# Swapping side chains on a minibinder for a Chironomus beta-barrel

The starting design was a 65-residue minibinder with three helices, set against a THAP4-like heme-binding beta-barrel domain-containing protein from Chironomus. Every structure and binding outcome here came from computer prediction, with nothing measured.

Target sequence: MHSFLKKLLGTWKSVEAIGKYPTIKNFAYNEELVFEERGQPLLIYKAITNIGGVTKHCESGFIRANAQNNKAFTNEAHNFGLSVVMEGEISENKMTLESKELGRLSVGKEPFVTKIAKIYELSSDDTLIITTDMATTSTEMTNHLIVTYKKENV

Starting binder: GEEERRRLGEDLQRAFEAHAASKTDEDAAKLVDAAQAILDGDEKDEDVRRFLKRVVFVLKMSMQL

Folding the sequences together gives this model.
């Protein structure tokens, strides 16, 4: 398994930007990422986001890499009905991905996702930054969703 | 200004508490509105802006269920 993927193994928790507003107290936002391996040269991952004690977003998928050419590949499913195949490049501390194929559940509602790009970057062994850009049928691709995670000690 | 930022922060806190209590899409939409009002105002702290953008995105996508 590619060395970058090995570094992701375990549990990561989002770091919140709280305390800027004096009236914001005990703001319950959390996001947890879990990356596992089961003896195959790939990661199995889950991500869960809670706001106010309510689960709002879930995603799950597989992450693969080819160390010979430093290419990365994912297939993901999201609770809002998106399925996406992503491809890109991988290095020692960074993985960049963009959507190649997207599908959706027919029960889903607009706006529909039309493009996703993600950047995984390890700024240290215990700090992960994920940047997500997403376009929909009503919005253009923007570089707005940056989240920092800290690795939970095991 | 300062009074407006304080008022917007109080609105955000109330909207968060209301959504946490009710867990309804109606209160999620009000929370989106409160967060977006700060983003549309004069907030310059990038960490705060990133956090509020993530909150708005997550809530909007959850309302598509």
């Amino acid at each position: 398994m590619h060395s970058f993927l090995k570094k992701l193994l375990g549990t990561w928790k989002s770091v919140e930007a709280i305390g800027k507003y004096p009236t914001i107290k005990n703001f319950a936002y959390n996001e947890e990422l879990v990356f596992e391996e089961r003896g195959q040269p790939l990661l199995i991952y889950k991500a869960i986001t809670n706001i106010g004690g309510v689960t709002k977003h879930c995603e799950s998928g597989f992450i693969r890499a080819n160390a010979q050419n430093n290419k990365a590949f994912t297939n993901e499913a999201h609770n809002f009905g998106l399925s996406v195949v992503m491809e890109g490049e991988i290095s020692e501390n960074k993985m960049t991905l963009e959507s190649k194929e997207l599908g959706r559940l027919s029960v889903g509602k607009e706006p529909f996702v039309t493009k996703i790009a993600k950047i995984y970057e390890l700024s240290s062994d215990d700090t992960l930054i994920i940047t997500t850009d997403m376009a929909t049928t009503s919005t253009e691709m923007t570089n707005h969703l940056i989240v920092t995670y800290k690795k939970e000690n095991v | 200004g300062e009074e407006e930022r304080r008022r917007l922060g109080e609105d955000l806190q109330r909207a968060f508490e209301a959504h946490a209590a009710s867990k309804t899409d109606e209160d999620a939409a009000k929370l989106v509105d409160a967060a977006q009002a700060i983003l549309d105002g004069d907030e310059k702290d990038e960490d705060v802006r990133r956090f509020l953008k993530r909150v708005v995105f997550v809530l909007k996508m959850s309302m598509q269920l």

Helix 1 lay along the target's T23 to A28 stretch and reached its I51, G52 and V54. Helix 3 crossed the barrel's strands, with binder R54 forming a salt bridge to target E31, and ended near target F80. Helix 2 touched target Y21.

Each trial made one or two swaps in the parent sequence, meaning the best binder so far.

## Trial 1: F57W

The F57W variant was probably a stronger binder than the parent sequence. In helix 3, phenylalanine had rested on target M134 and L145. Tryptophan kept both and also reached target H57 and F80, so its larger ring seemed to cover this mostly hydrophobic patch more fully. The swap was carried forward.

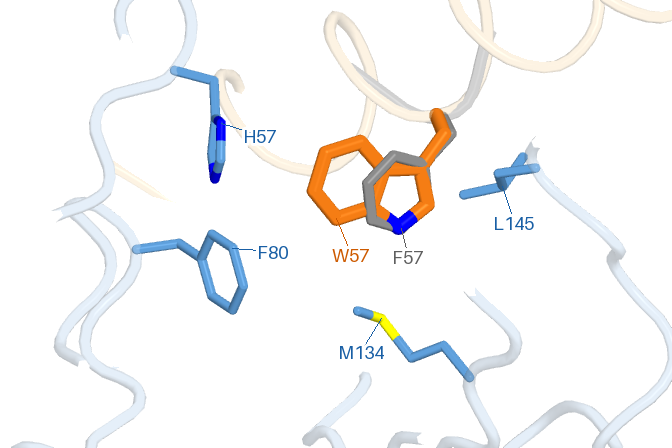
F57W with target H57, F80, M134 and L145, showing the old side chain in gray, the new one in orange and target residues in blue. Throughout, dashed lines are the polar contacts of just the one model drawn; the text goes by what most predictions agree on, which may be fewer bonds.

## Trial 2: L31G

The sequence containing L31G was predicted to bind far more loosely. This helix 2 leucine had only grazed target I51. Glycine made no lasting contact, and binder L59 lost target K56. Such small changes hardly explain the drop, but glycine may have destabilized the helix or left a cavity in the binder.

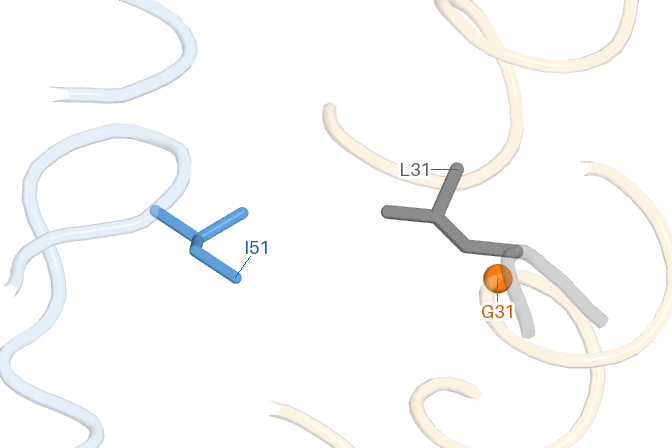
L31G beside target I51.

## Trial 3: F16I

With F16I, the complex was expected to form about as readily as before. In helix 1, phenylalanine had touched target I24, A28 and I51, while isoleucine touched I24 and F27. One set of hydrophobic contacts apparently substituted for another, and the parent sequence stayed.

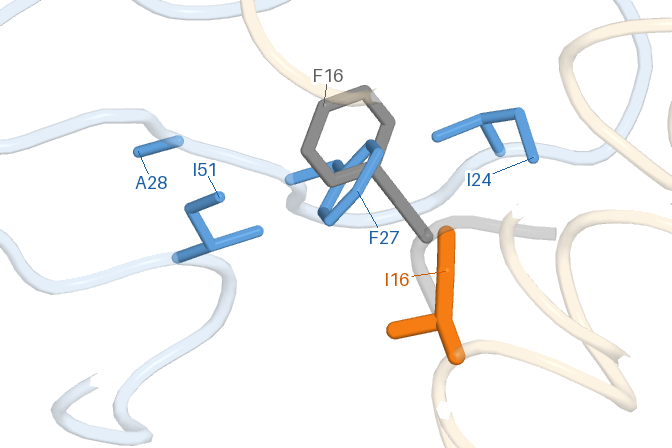
F16I among target I24, F27, A28 and I51.

## Trial 4: F51N and L59I

The binder bearing F51N and L59I outperformed the parent sequence in the predictions. Both sit in helix 3. F51 had leaned on target E16, I18 and Y29. Asparagine touched A17, I18 and Y29 and hydrogen-bonded to the backbone of target V15 and A17, something a phenyl ring cannot do. I59 kept leucine's contact with target I51 but lost K56. The pair was carried forward, though this trial alone could not divide the credit.

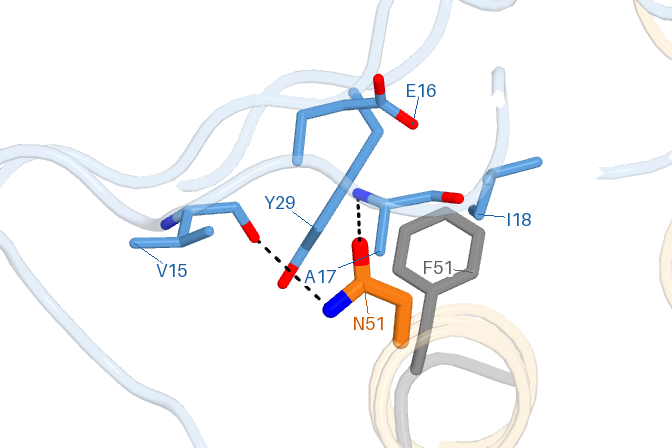
F51N with target V15, E16, A17, I18 and Y29.

## Trial 5: N51F

The computed effect of N51F on binding was unfavorable. Phenylalanine touched target E16 and Y29 but gave up both backbone hydrogen bonds. Because binder I59 stayed in place, this reversal isolated the value of asparagine, which likely lay in pairing with the target's exposed backbone.

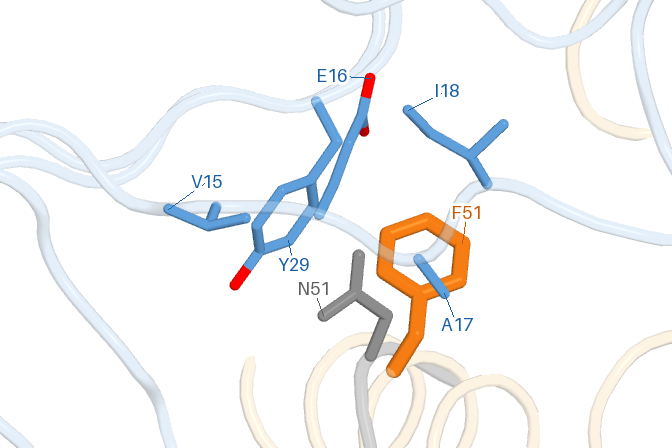
N51F with target V15, E16, A17, I18 and Y29.

## Trial 6: A28Q and R50I

The variant with A28Q and R50I was probably a much weaker binder. In helix 2, alanine had brushed target K56, and glutamine found no steady partner. In helix 3, arginine had lain against target I146, whereas isoleucine met A17. Binder R6 also lost its hold on target T23. Either swap could have been responsible.

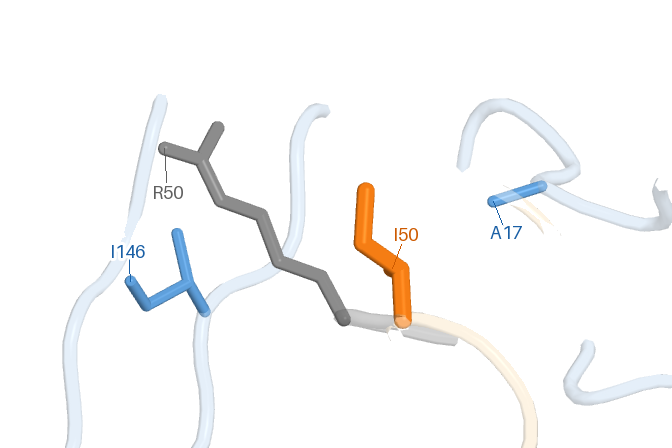
R50I with target A17 and I146.

## Trial 7: M61I

The M61I sequence bound far more loosely in the model. Near the end of helix 3, isoleucine kept methionine's contact with target F80 and added M134, but binder R6 and E10 lost contacts with target T23. A stiff, branched side chain may have shifted the whole binder where flexible methionine had fitted.

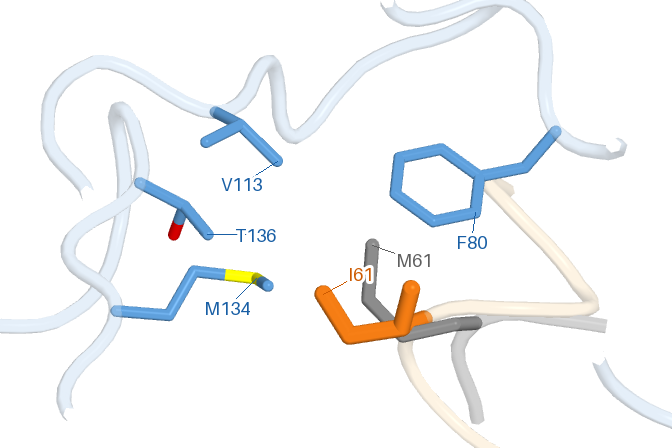
M61I near target F80, V113, M134 and T136.

## Trial 8: E10P

After E10P, the complex was expected to form less readily. Binder E10 had touched target T23 and hydrogen-bonded to it through its own backbone. Proline scarcely reached T23, and binder R6 lost its bond there too. Proline lacks a backbone NH and probably distorted helix 1.

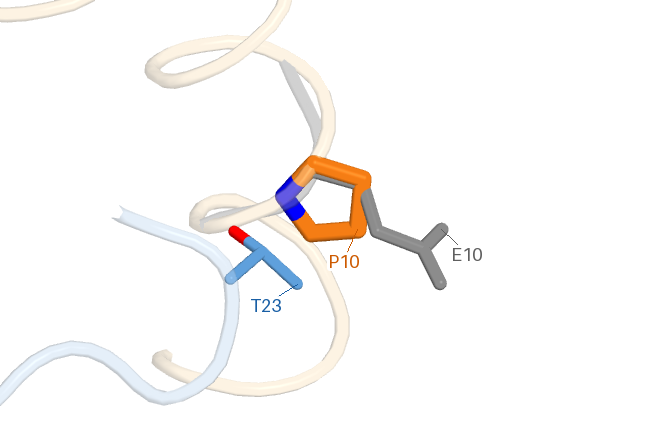
E10P beside target T23.

## Trial 9: L31Y

The binder bearing L31Y fell far short of the parent sequence in the predictions. Leucine, in helix 2, now touched target F27. Tyrosine met target I51 instead, and binder L12 also lost F27. Taken with the glycine result, this suggested a space suited to a medium-sized hydrophobic side chain.

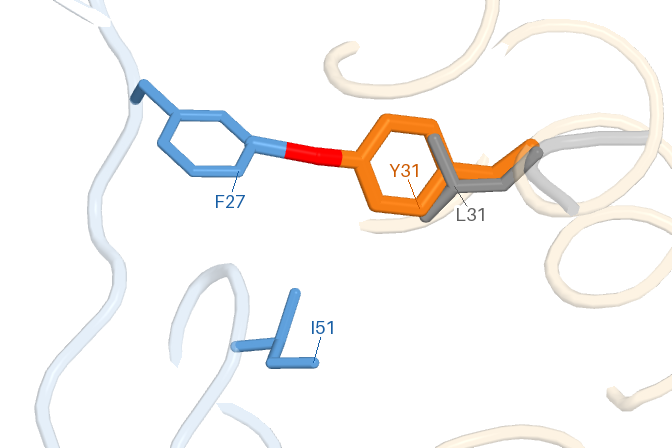
L31Y with target F27 and I51.

## Trial 10: V48P and V58Y

The predicted effect of V48P with V58Y was strongly unfavorable. Proline traded valine's contacts with target A17 and K20 for Y21. Tyrosine kept target T49 and H57 but lost K56. Both proline's rigidity and tyrosine's bulk could have disturbed how helix 3 lay, and the trial did not separate them.

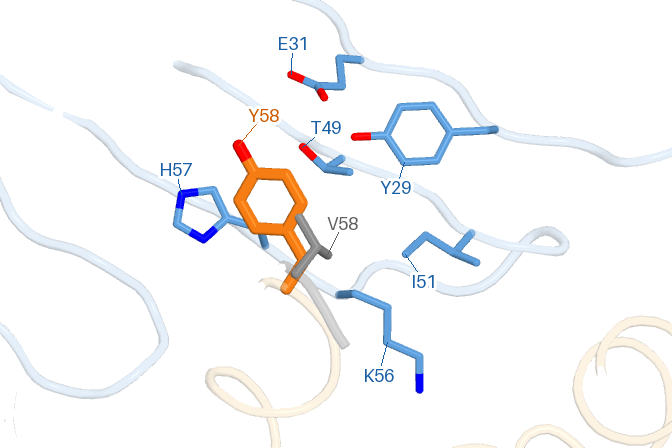
V58Y among target Y29, E31, T49, I51, K56 and H57.

## Trial 11: H19Y and W57F

The H19Y and W57F variant was probably the weaker binder. In helix 1, tyrosine touched target I51 and V54 but lacked histidine's hydrogen bond to target K56. F57 gave up target H57 and F80, undoing the first trial's added coverage. Both losses may have mattered.

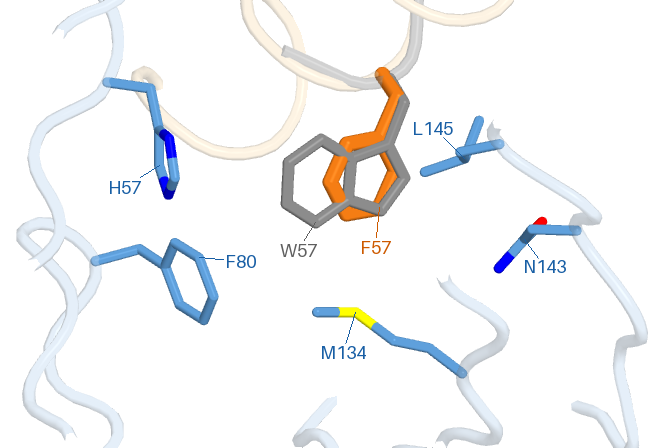
W57F with target H57, F80, M134, N143 and L145.

## Trial 12: R50N

The sequence containing R50N was predicted to bind more tightly. Asparagine touched target I146 from helix 3, just as arginine had. Elsewhere, binder Q13 gained a contact with target K25 and binder I59 with target K56, while binder L8 lost target Y21. The local contacts did not explain the improvement, though a shorter, neutral side chain may have settled more easily. The swap was carried forward.

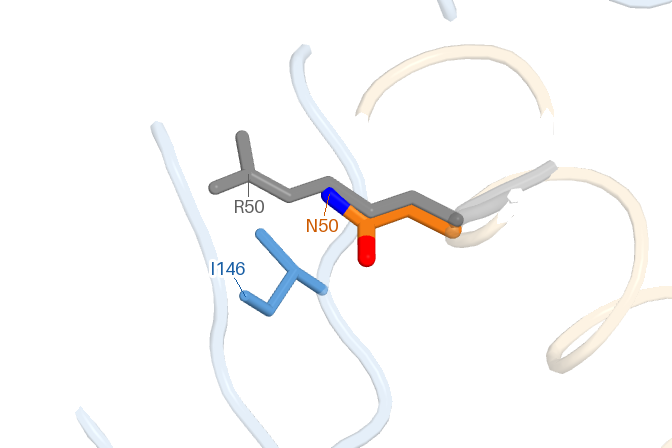
R50N beside target I146.

## Trial 13: E43Q and V48L

With E43Q and V48L, the complex was expected to form far less readily. In the loop before helix 3, glutamine kept glutamate's contact with target Y21 and added a hydrogen bond. L48 also kept Y21 but exchanged target K20 for I18. Binder R5 and R6 lost contacts along target Y21 to T23, which may have outweighed the new bond.

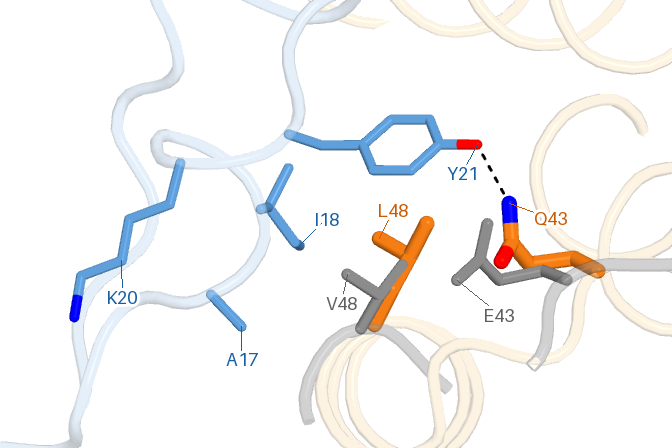
V48L and E43Q with target A17, I18, K20 and Y21.

## Trial 14: K23Y and W57H

The binder bearing K23Y and W57H underperformed the parent sequence in the model. In the loop after helix 1, tyrosine touched target V54 as lysine had. The binder's new histidine reached only target M134 and L145, losing target H57 and F80. Binder D47 also lost its salt bridge to target K20. The smaller ring was a plausible cause, but was not tested alone.

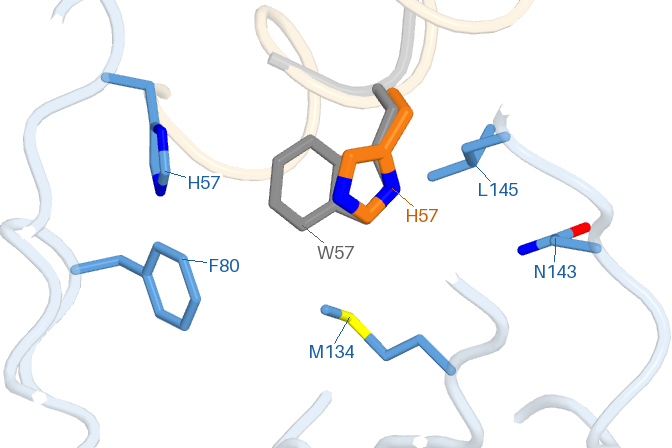
W57H with target H57, F80, M134, N143 and L145.

## Trial 15: Q13E and V58I

The computed effect of Q13E with V58I was strongly unfavorable. In helix 1, glutamine had hydrogen-bonded to the backbone of target K25 and N26. Glutamate, whose charged side chain cannot donate such bonds, bonded to target T23 instead. In helix 3, I58 kept valine's contacts and added target I51. The lost backbone bonds offered one explanation, though crowding by isoleucine remained possible.

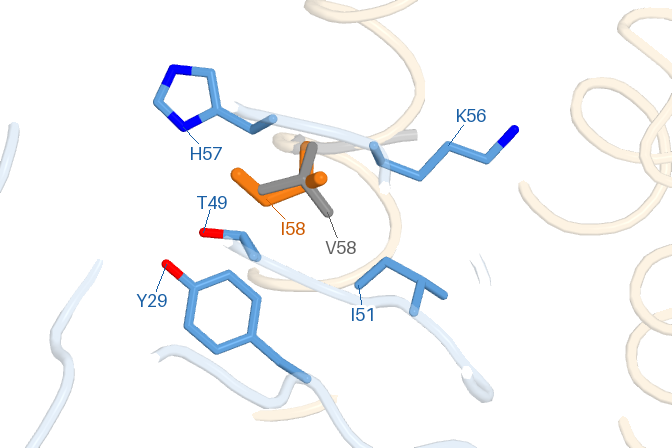
V58I among target Y29, T49, I51, K56 and H57.

## Trial 16: G9H and H19I

The variant with G9H and H19I was probably a much weaker binder. Glycine had let helix 1 skim target Y21 through I24, while the bulkier histidine touched Y21 and may have pushed that loop away. I19 lost the hydrogen bond to target K56 and only grazed V54. Either swap might have caused the drop.

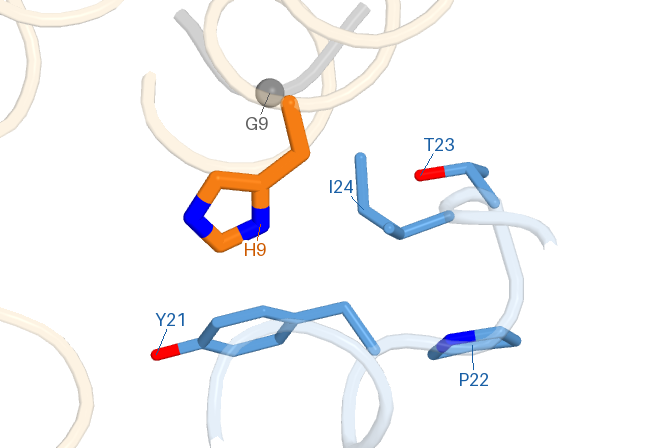
G9H beside target Y21, P22, T23 and I24.

## Trial 17: Q13R and W57F

The sequence containing Q13R and W57F was predicted to bind more loosely. Arginine touched target T23 and, perhaps because of its length, missed glutamine's bonds to the backbone of target K25 and N26. F57 again fell short of target H57 and F80. Their separate costs were unknown.

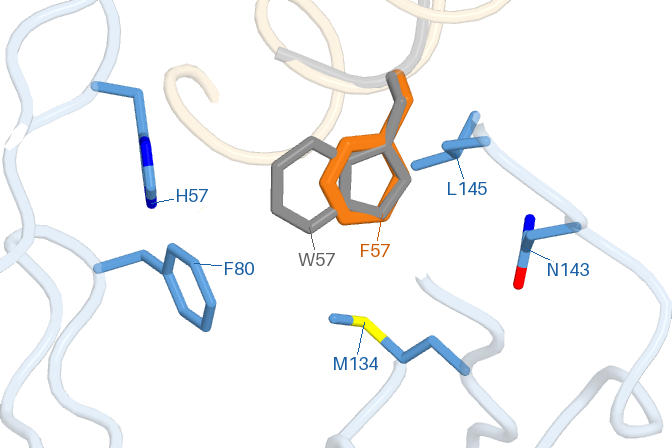
W57F with target H57, F80, M134, N143 and L145.

## Trial 18: R6E and N51F

After R6E and N51F, the complex was expected to form far less readily. Early in helix 1, R6 had touched target T23 and bonded to it through its own backbone, whereas glutamate made no stable contact. F51 lost asparagine's bond to the backbone of target A17. N51F alone had cost less in an earlier parent sequence, hinting that R6E added to the damage.

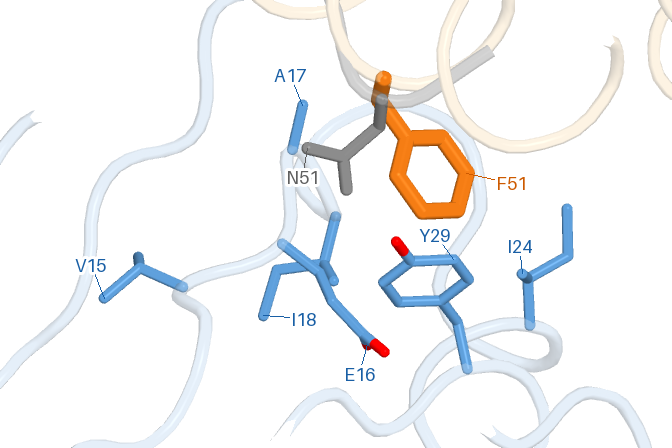
N51F with target V15, E16, A17, I18, I24 and Y29.

## Trial 19: H19L

The binder bearing H19L did worse than the parent sequence in the predictions. Leucine touched target I51 but lost histidine's contact with V54 and its hydrogen bond to K56. Tyrosine and isoleucine had also lacked that bond, suggesting that this helix 1 position benefited from a polar partner for the target's lysine.

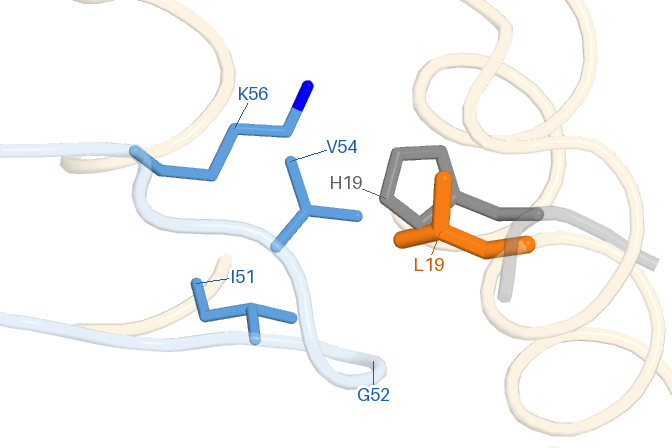
H19L with target I51, G52, V54 and K56.

## The resulting design

The best design came from trial 12 and carried R50N, F51N, F57W and L59I, all in helix 3. It was predicted to bind far better than the starting design, with a confidently modelled interface.

Final binder: GEEERRRLGEDLQRAFEAHAASKTDEDAAKLVDAAQAILDGDEKDEDVRNNLKRVVWVIKMSMQL

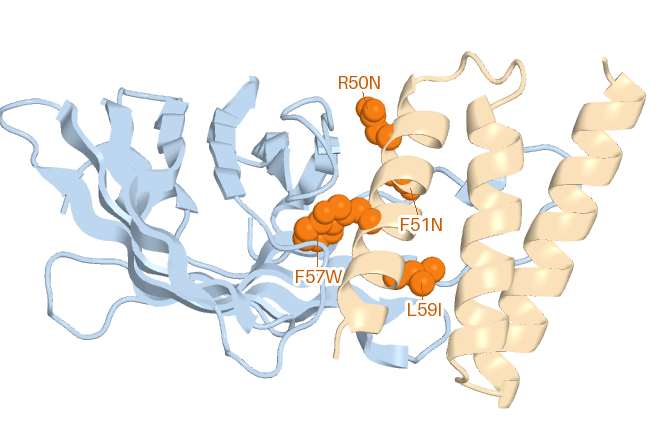
The whole final complex, with the target in pale blue, the binder in pale orange and side chains that differ from the start as orange spheres.

## What this target wants

On helix 3, the predictions favored a large aromatic, W57, spanning target H57, F80, M134 and L145, and a small amide, N51, bonding to the target backbone around A17. They preferred asparagine to arginine at binder position 50 and flexible methionine to isoleucine at 61. Binder V55, V58 and I59 supplied compact hydrophobic contacts on the strands. Binder R54 paired with target E31, and binder D45 and D47 with target K20, though those side chains were never swapped.

On helix 1, the predictions favored H19 as a partner for target K56 and accepted phenylalanine or isoleucine at position 16. Keeping binder G9 small and Q13 bonded to the target backbone also looked sensible, although that evidence came only from paired swaps. In helix 2, position 31 did best with leucine.

The predictions argued against proline at binder position 10, glycine or tyrosine at 31, and smaller rings at 57. Many weaker variants also loosened helix 1 from target Y21 to T23, even when the swap was far away, so a new local contact was worth judging against what the rest of the interface lost.